Biochemist: The target is a DUF192 domain-containing protein, with this sequence: MHVVHRRDGEERTLVAHVEPVDSLRSRVEGLVRLAVRDDYGLVFEFGSVGDRRASTVATPLALDVVWTENGEVTNVARLPRWTGTARGTGDRVFEFSGGVVRNVRPGDELVTSQAQSSRSTE

The starting minibinder is: MPPFDVDAALDALEAALEAGDVPRAQRVADQIFDWYFENPPPETFDELFGGPFTPAERAAIRRLWRRRRQ

This is the structural model for those sequences.
């Protein structure tokens, strides 16, 4: 599953691989992969729109974080290692290595290009 | 030093976060990430990153980690 960034009808692949995470262990393993891959990201899928906090309090690397609501970007934050925290509204939160999403802005879209990934919660 | 037990460290990280013990959470997280890159058993590294990897490939991945953390 990869993530496509859309603005004004134009698309580009943002990362070639995104992994869903649902626990501290899965997040740590994903962050280890993300630390050495520029084409990799994590996604948290919450199933509903809400206020979602992101933090690097236990993360030894800087992260780029994107909140989306139904595919539309609502917030973007760059968190320094160890000391970052931010919030956004969304049903998904993406985490990438620092610098990956410098061209992503609220109002843009992030979509996954492999439409089969969303069936696990039903 | 005794071999690092990553599973125990993950449990300790979770406990520190639940307790709000930020200094401890950060020390444990730093140990876990360094373990994954610096001294893991080869099979753990290969399973995580989709190996197998040669020693040269492992050294290259460790160098990337060191750059990204600093």
């Amino acid at each position: 599953m990869h993530v496509v960034h859309r603005r004004d009808g134009e698309e580009r692949t943002l990362v070639a691989h995104v992994e869903p995470v649902d626990s501290l262990r899965s997040r740590v393993e994903g962050l280890v992969r993300l630390a050495v891959r520029d084409d990799y990201g994590l996604v948290f899928e919450f199933g509903s729109v809400g206020d979602r906090r992101a933090s690097t309090v236990a993360t030894p690397l800087a992260l780029d974080v994107v909140w989306t609501e139904n595919g539309e970007v609502t917030n973007v934050a760059r968190l320094p290692r160890w000391t970052g925290t931010a919030r956004g509204t969304g049903d998904r939160v993406f985490e990438f290595s620092g610098g990956v999403v410098r061209n992503v802005r609220p109002g843009d879209e992030l979509v996954t290009s492999q439409a089969q990934s969303s069936r696990s919660t039903e | 030093m005794p071999p690092f037990d990553v599973d125990a460290a993950l449990d300790a990280l979770e406990a520190a976060l639940e307790a709000g013990d930020v200094p401890r959470a950060q020390r444990v997280a730093d140990q876990i990430f360094d373990w994954y890159f610096e001294n893991p058993p080869p099979e753990t590294f290969d399973e995580l990153f989709g190996g197998p990897f040669t020693p040269a490939e492992r050294a290259a991945i460790r160098r990337l980690w060191r750059r990204r953390r600093q």

Structural biologist: All the structures and binding changes here come from computation, not measurement.

Biochemist: In the first trial, what are the binder substitutions L10D+Q26W likely to do to binding?

Structural biologist: Likely diminish it greatly. In the starting binder, L10 on helix 1 rests against target R25 and V28. Q26 on helix 2 lies against target W82 and hydrogen-bonds to the backbone of V57 and W82. The variant has no reliable bound model. Burying a charge and disrupting those bonds could each be costly, but their effects can't be separated.

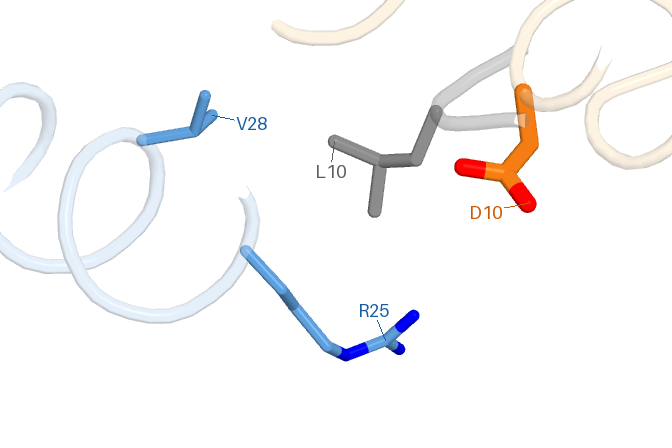
L10D laid onto the starting pose, with the old side chain gray, the new one orange, and target R25 and V28 blue. In every panel, a dashed line is a polar contact in that particular model; the discussion ignores those that don't recur across predictions.

Biochemist: What's the predicted effect of F37W on binding?

Structural biologist: Negative. Binder F37, on helix 2, meets a hydrophobic patch formed by target V32, A35 and V36. The variant's placement is uncertain, so I can only infer that the larger indole ring fits that patch poorly.

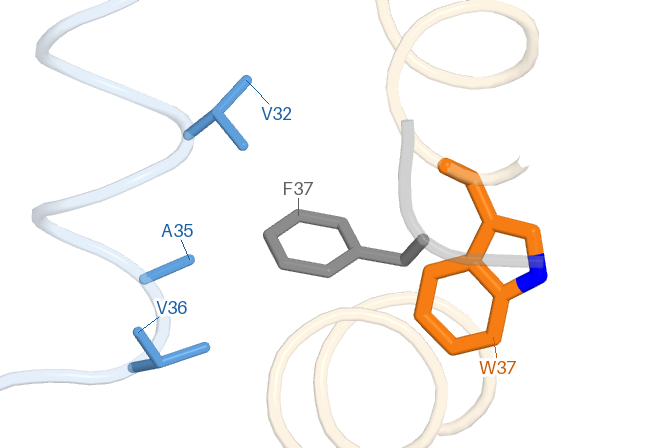
F37W beside target V32, A35 and V36.

Biochemist: Would one expect Y36F+F37L to bind less well than the working design?

Structural biologist: Yes, weaker binding is predicted. These neighbours on binder helix 2 both touch target V32 beforehand; their new contacts can't be assigned reliably. Position 36 loses a hydroxyl and position 37 an aromatic ring, and either loss might matter.

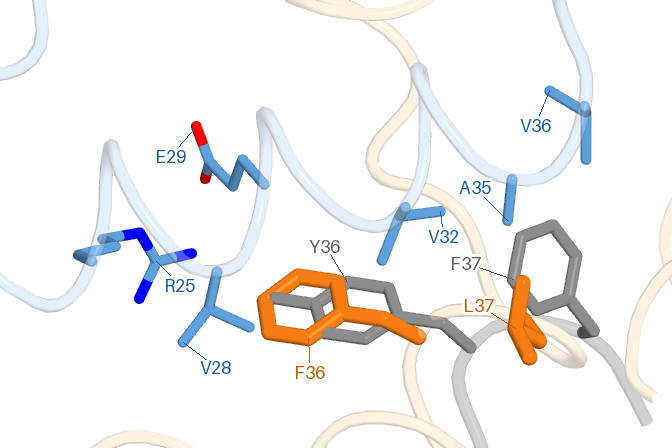
Y36F+F37L with target residues including E29, V32, A35 and V36.

Biochemist: Suppose I say Q26L would impair recognition of the target. True?

Structural biologist: True, and the predicted impairment is large. Leucine is close to glutamine in size, but its side chain cannot hydrogen-bond to the target backbone at V57 and W82. No dependable complex emerges, which suggests those bonds help anchor the binder.

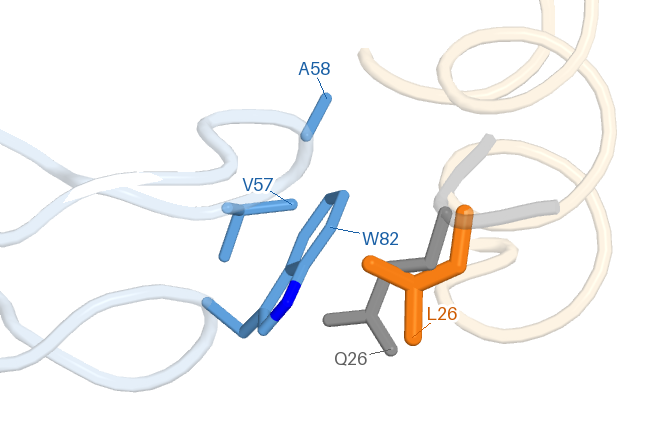
Q26L near target V57, A58 and W82.

Biochemist: How would you characterise the outcome of Q26I+F49Q?

Structural biologist: Impaired binding is predicted. Isoleucine also removes the amide at binder position 26, while F49Q puts a polar group on helix 3 where a ring lies against target V32, R33 and V36. Without a trustworthy pose, I can't divide the blame or explain why the loss is smaller than with Q26L.

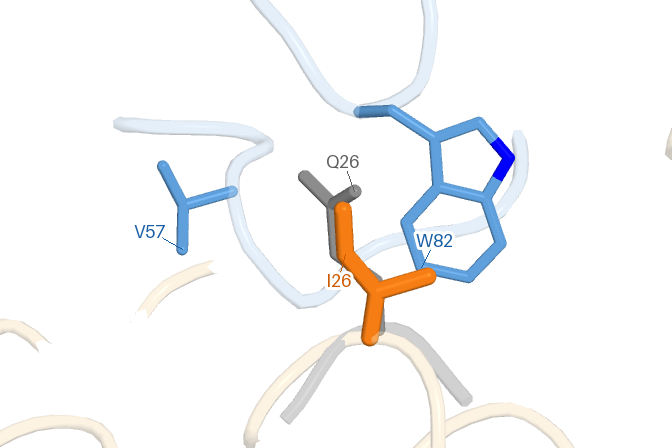
Q26I next to target V57 and W82.

Biochemist: What happens to binding if we go with D30L?

Structural biologist: It's predicted to improve. Binder position 30, on helix 2, contacts target W82 both before and after. The partner is the same, but leucine probably suits the indole surface better than a carboxylate, which is costly to strip of water. D30L enters the working design.

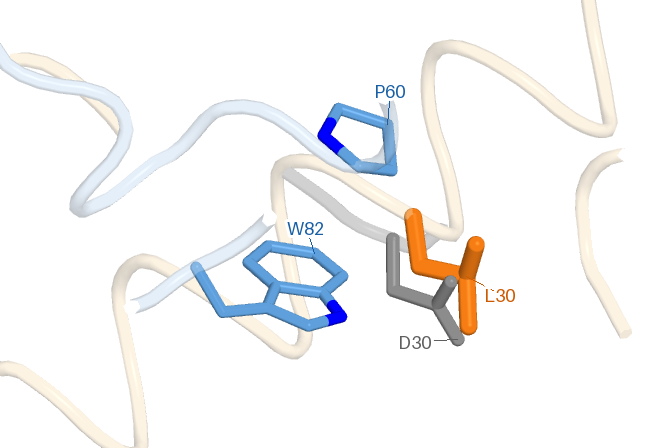
D30L with target P60 and W82.

Biochemist: On that background, what's L10Y likely to do?

Structural biologist: It's expected to enhance binding. Tyrosine keeps leucine's contacts with target R25 and V28. Elsewhere, binder L17 shifts from target A58 to L24, and binder A29 loses touch with target W82. A broad ring may cover the arginine and valine better, though the rearrangement could also contribute. The working design now carries L10Y+D30L.

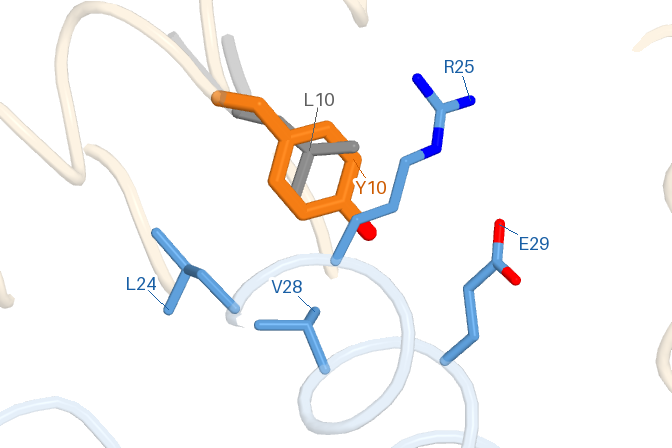
L10Y among target L24, R25, V28 and E29.

Biochemist: What's the expected effect of L13V?

Structural biologist: Negative. On binder helix 1, valine still touches target L24, as leucine does. Binder Y10 picks up target L24, but binder L17 moves back to target A58, and binder F33 loses target L61. The shorter, beta-branched side chain may fill the space less well or favor the helix less.

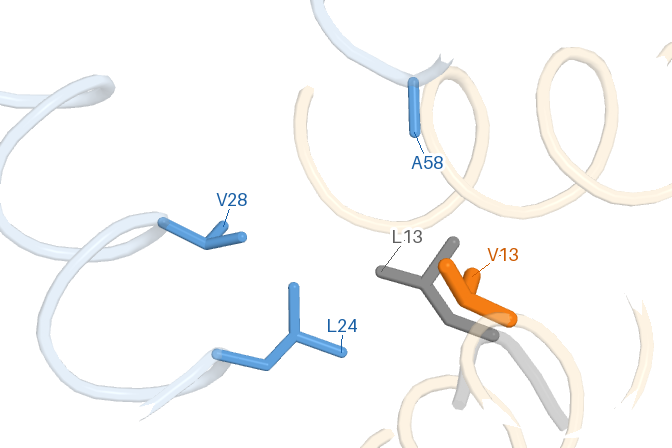
L13V alongside target L24, V28 and A58.

Biochemist: Is the A25Y variant expected to bind less well than the working design?

Structural biologist: Yes, much weaker binding is predicted. Binder A25, on helix 2, only grazes target A58. Tyrosine makes fuller contact there, but binder E14 and L17 both lose target L24. I infer that the bulky ring wedges helix 1 away, so a local gain costs packing elsewhere.

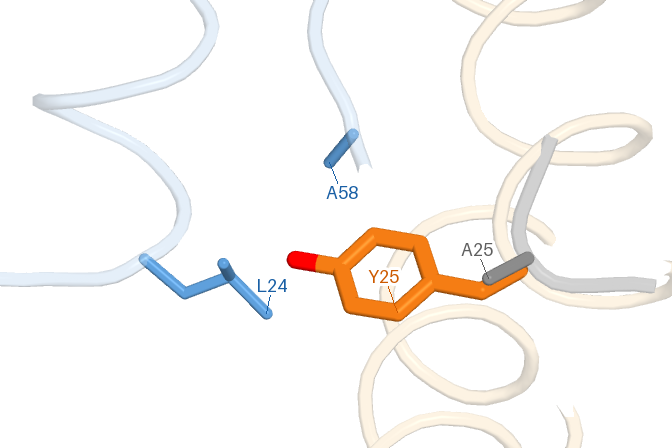
A25Y beside target L24 and A58.

Biochemist: L13F+F33Q would impair recognition. Is that true?

Structural biologist: True, severely so in the prediction. Binder L13 contacts target L24, while binder F33, on helix 2, nestles among target V28, L31, V32, P60 and L61. The variant can't be placed with confidence. A polar amide seems ill suited to that hydrophobic pocket, but crowding at position 13 could contribute too.

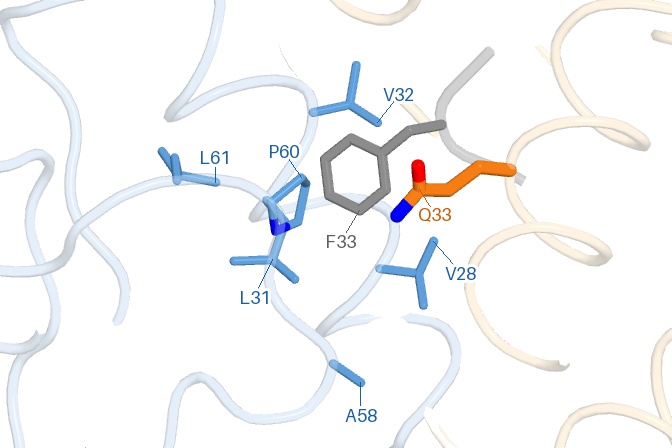
F33Q amid target V28, L31, V32, A58, P60 and L61.

Biochemist: Characterise the binding outcome of Y10E+F37L.

Structural biologist: Greatly impaired binding is expected. The binder gives up one ring against target R25 and V28, and another against the patch around target V32 and V36. Glutamate might seem a natural partner for arginine, but no reliable structure supports that pairing. F37L has now appeared in two unfavorable pairs, neither of which isolates it.

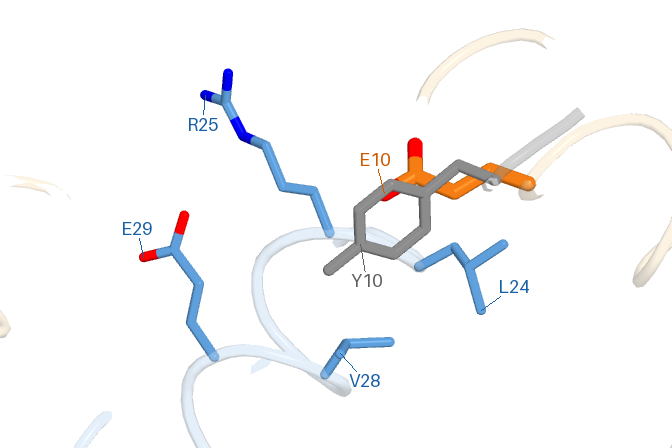
Y10E near target L24, R25, V28 and E29.

Biochemist: What happens if we go with Y36R+L48Y?

Structural biologist: Predicted binding gets weaker. At binder position 36, a salt bridge replaces tyrosine's hydrogen bond and packing with target E29, while contact with target V32 persists. On binder helix 3, L48 lies against target E29, V32 and R33, its backbone bonding to R33. Tyrosine there keeps only the R33 packing and adds hydrogen bonds to E29, which binder Y10 now engages too. Perhaps these polar gains don't repay the lost packing and backbone bond.

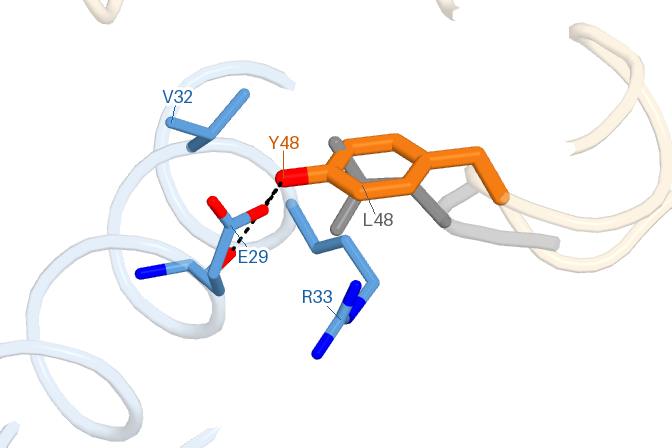
L48Y with target E29, V32 and R33.

Biochemist: What's L48I+L64R likely to do to binding?

Structural biologist: Likely enhance it. Binder I48 retains the contact with target E29 and the backbone hydrogen bond to R33, though it no longer packs against V32 or R33. On binder helix 4, R64 preserves leucine's contact with target V36 and adds a hydrogen bond to its backbone. Arginine can pack with its stem and donate with its tip, a plausible benefit, but the credit belongs to the pair. Both join the working design.

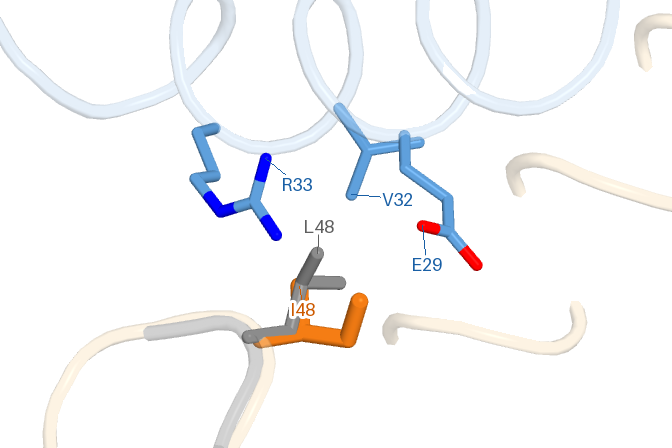
L48I beside target E29, V32 and R33.

Biochemist: And the computed effect of Q26R+A29M?

Structural biologist: Neutral. Binder R26 reproduces glutamine's contacts with target V57 and W82. On helix 2, binder M29 reaches beyond alanine's partner, target A58, to V28 and P60. Binder F37 and I48 also gain contacts, but binder L17 loses target L24, and binder F33 loses target V28. Gains and losses may cancel, and the working design stays as it is.

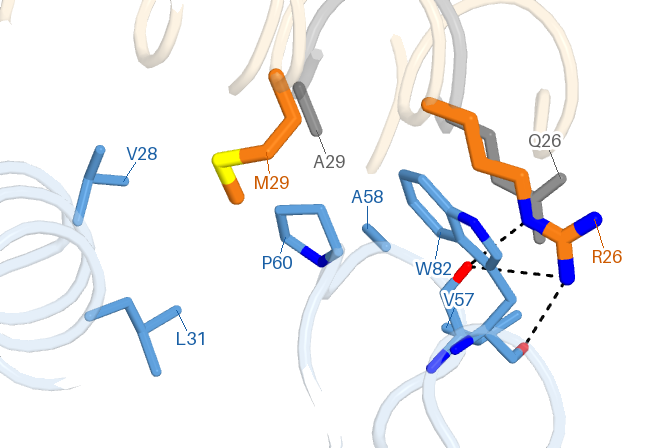
Q26R+A29M with target residues including V28, V57, A58, P60 and W82.

Biochemist: Would you expect Q26V to bind less well than the working design?

Structural biologist: Yes, far weaker binding is predicted. Valine still touches target W82, but the hydrogen bonds to the target backbone disappear. Binder E14 also loses target L24, and binder I48 its packing against target E29. Like Q26L, this suggests that hydrophobic contact alone is insufficient here.

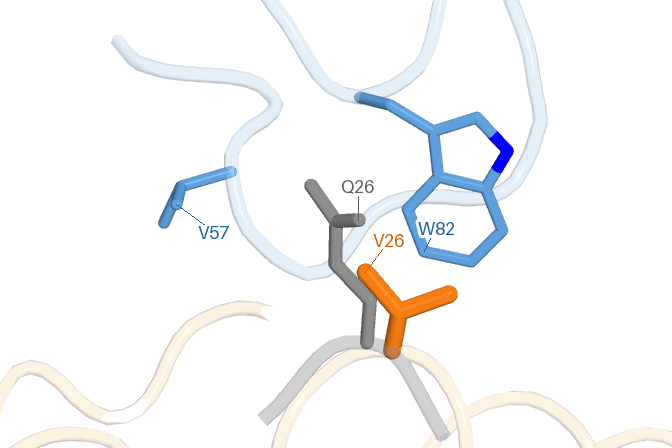
Q26V alongside target V57 and W82.

Biochemist: True or false: F33M+I61A would impair recognition?

Structural biologist: True, with a large predicted loss. Binder M33 keeps target L31, V32 and P60 but misses V28 and L61, which the ring reaches. On binder helix 4, A61 still touches target V36, with less side chain to offer than isoleucine. Among other shifts, binder Q26 loses its bond to target W82. Both substitutions plausibly thin the hydrophobic interface, and this trial can't separate them.

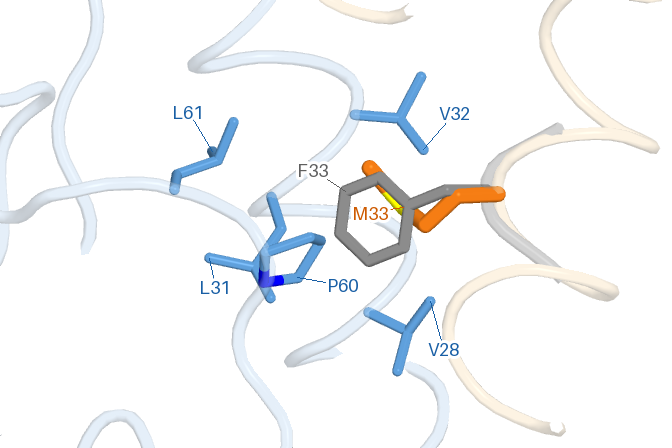
F33M among target V28, L31, V32, P60 and L61.

Biochemist: How would you characterise Q26R alone?

Structural biologist: Essentially unchanged binding is predicted. Arginine keeps the packing and backbone hydrogen bond at target W82, though the bond to V57 is absent here. A long hydrogen-bond donor apparently stands in for glutamine. It also implies that A29M adds little alongside Q26R. The working design keeps Q26.

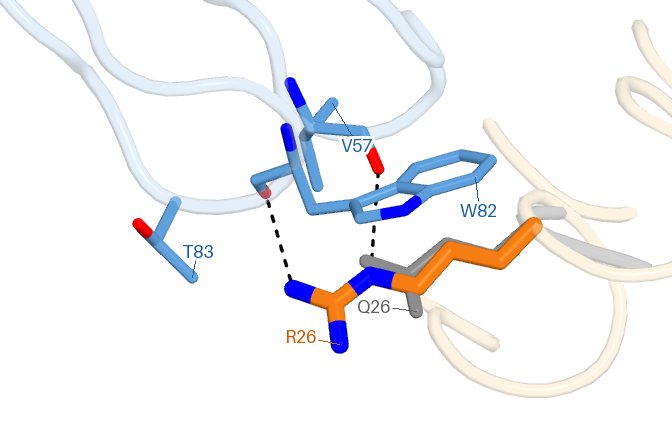
Q26R near target V57, W82 and T83.

Biochemist: What happens to binding with Q26R+I61A?

Structural biologist: It's expected to get much weaker. Binder R26 maintains the bonds to target V57 and W82, and binder A61 still contacts target V36. Binder F49 gains target R33, while binder Y36 loses packing against target E29. Since Q26R alone is neutral, I61A is the likely cause. The contacts hardly explain so large a drop; isoleucine's bulk may cover target V36 better or support the binder's own fold.

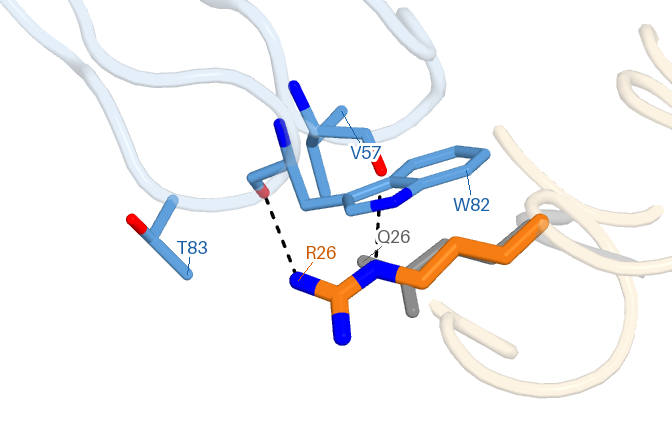
Q26R in the paired variant, with target V57, W82 and T83.

Biochemist: Which design comes out best overall?

Structural biologist: The one carrying L10Y+D30L+L48I+L64R. It is predicted to bind far better than the start, with a confidently modelled interface.

Its sequence is: MPPFDVDAAYDALEAALEAGDVPRAQRVALQIFDWYFENPPPETFDEIFGGPFTPAERAAIRRRWRRRRQ

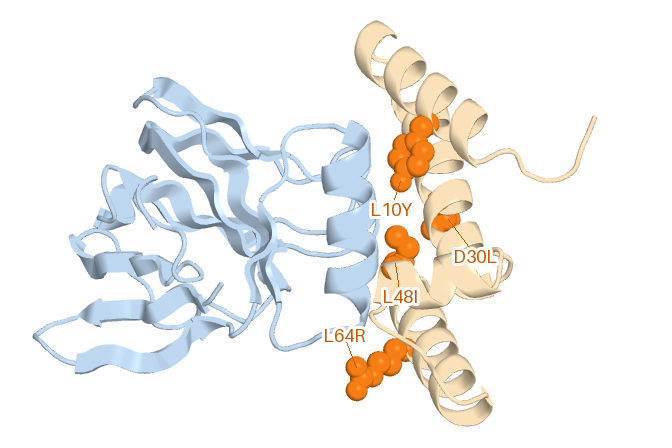
The whole final complex, with the target pale blue, the binder pale orange, and side chains that differ from the start as orange spheres.

Biochemist: So what does this target want from a binder?

Structural biologist: The predictions favor well-fitted hydrophobic packing, supported by hydrogen bonds to the target backbone. Binder F33 occupies the central pocket beside target V28, L31 and P60, while binder F37, F49 and I61 cover the region around target V32 and V36. Single substitutions support tyrosine at binder position 10 against target R25 and V28, leucine at 13 against target L24, leucine at 30 against target W82, and phenylalanine over tryptophan at 37.

At binder position 26, they favor a long donor, glutamine or arginine, that reaches the backbone of target W82. Binder I48 and R64 are favored as a pair, bonding to target R33 and V36 respectively.

In the binder, the predictions argue against aliphatic residues at 26, a bulky ring at 25, and smaller side chains at 13 or 61. Acidic residues at 10 and glutamine at 33 or 49 also look unfavorable, although that evidence comes only from paired substitutions.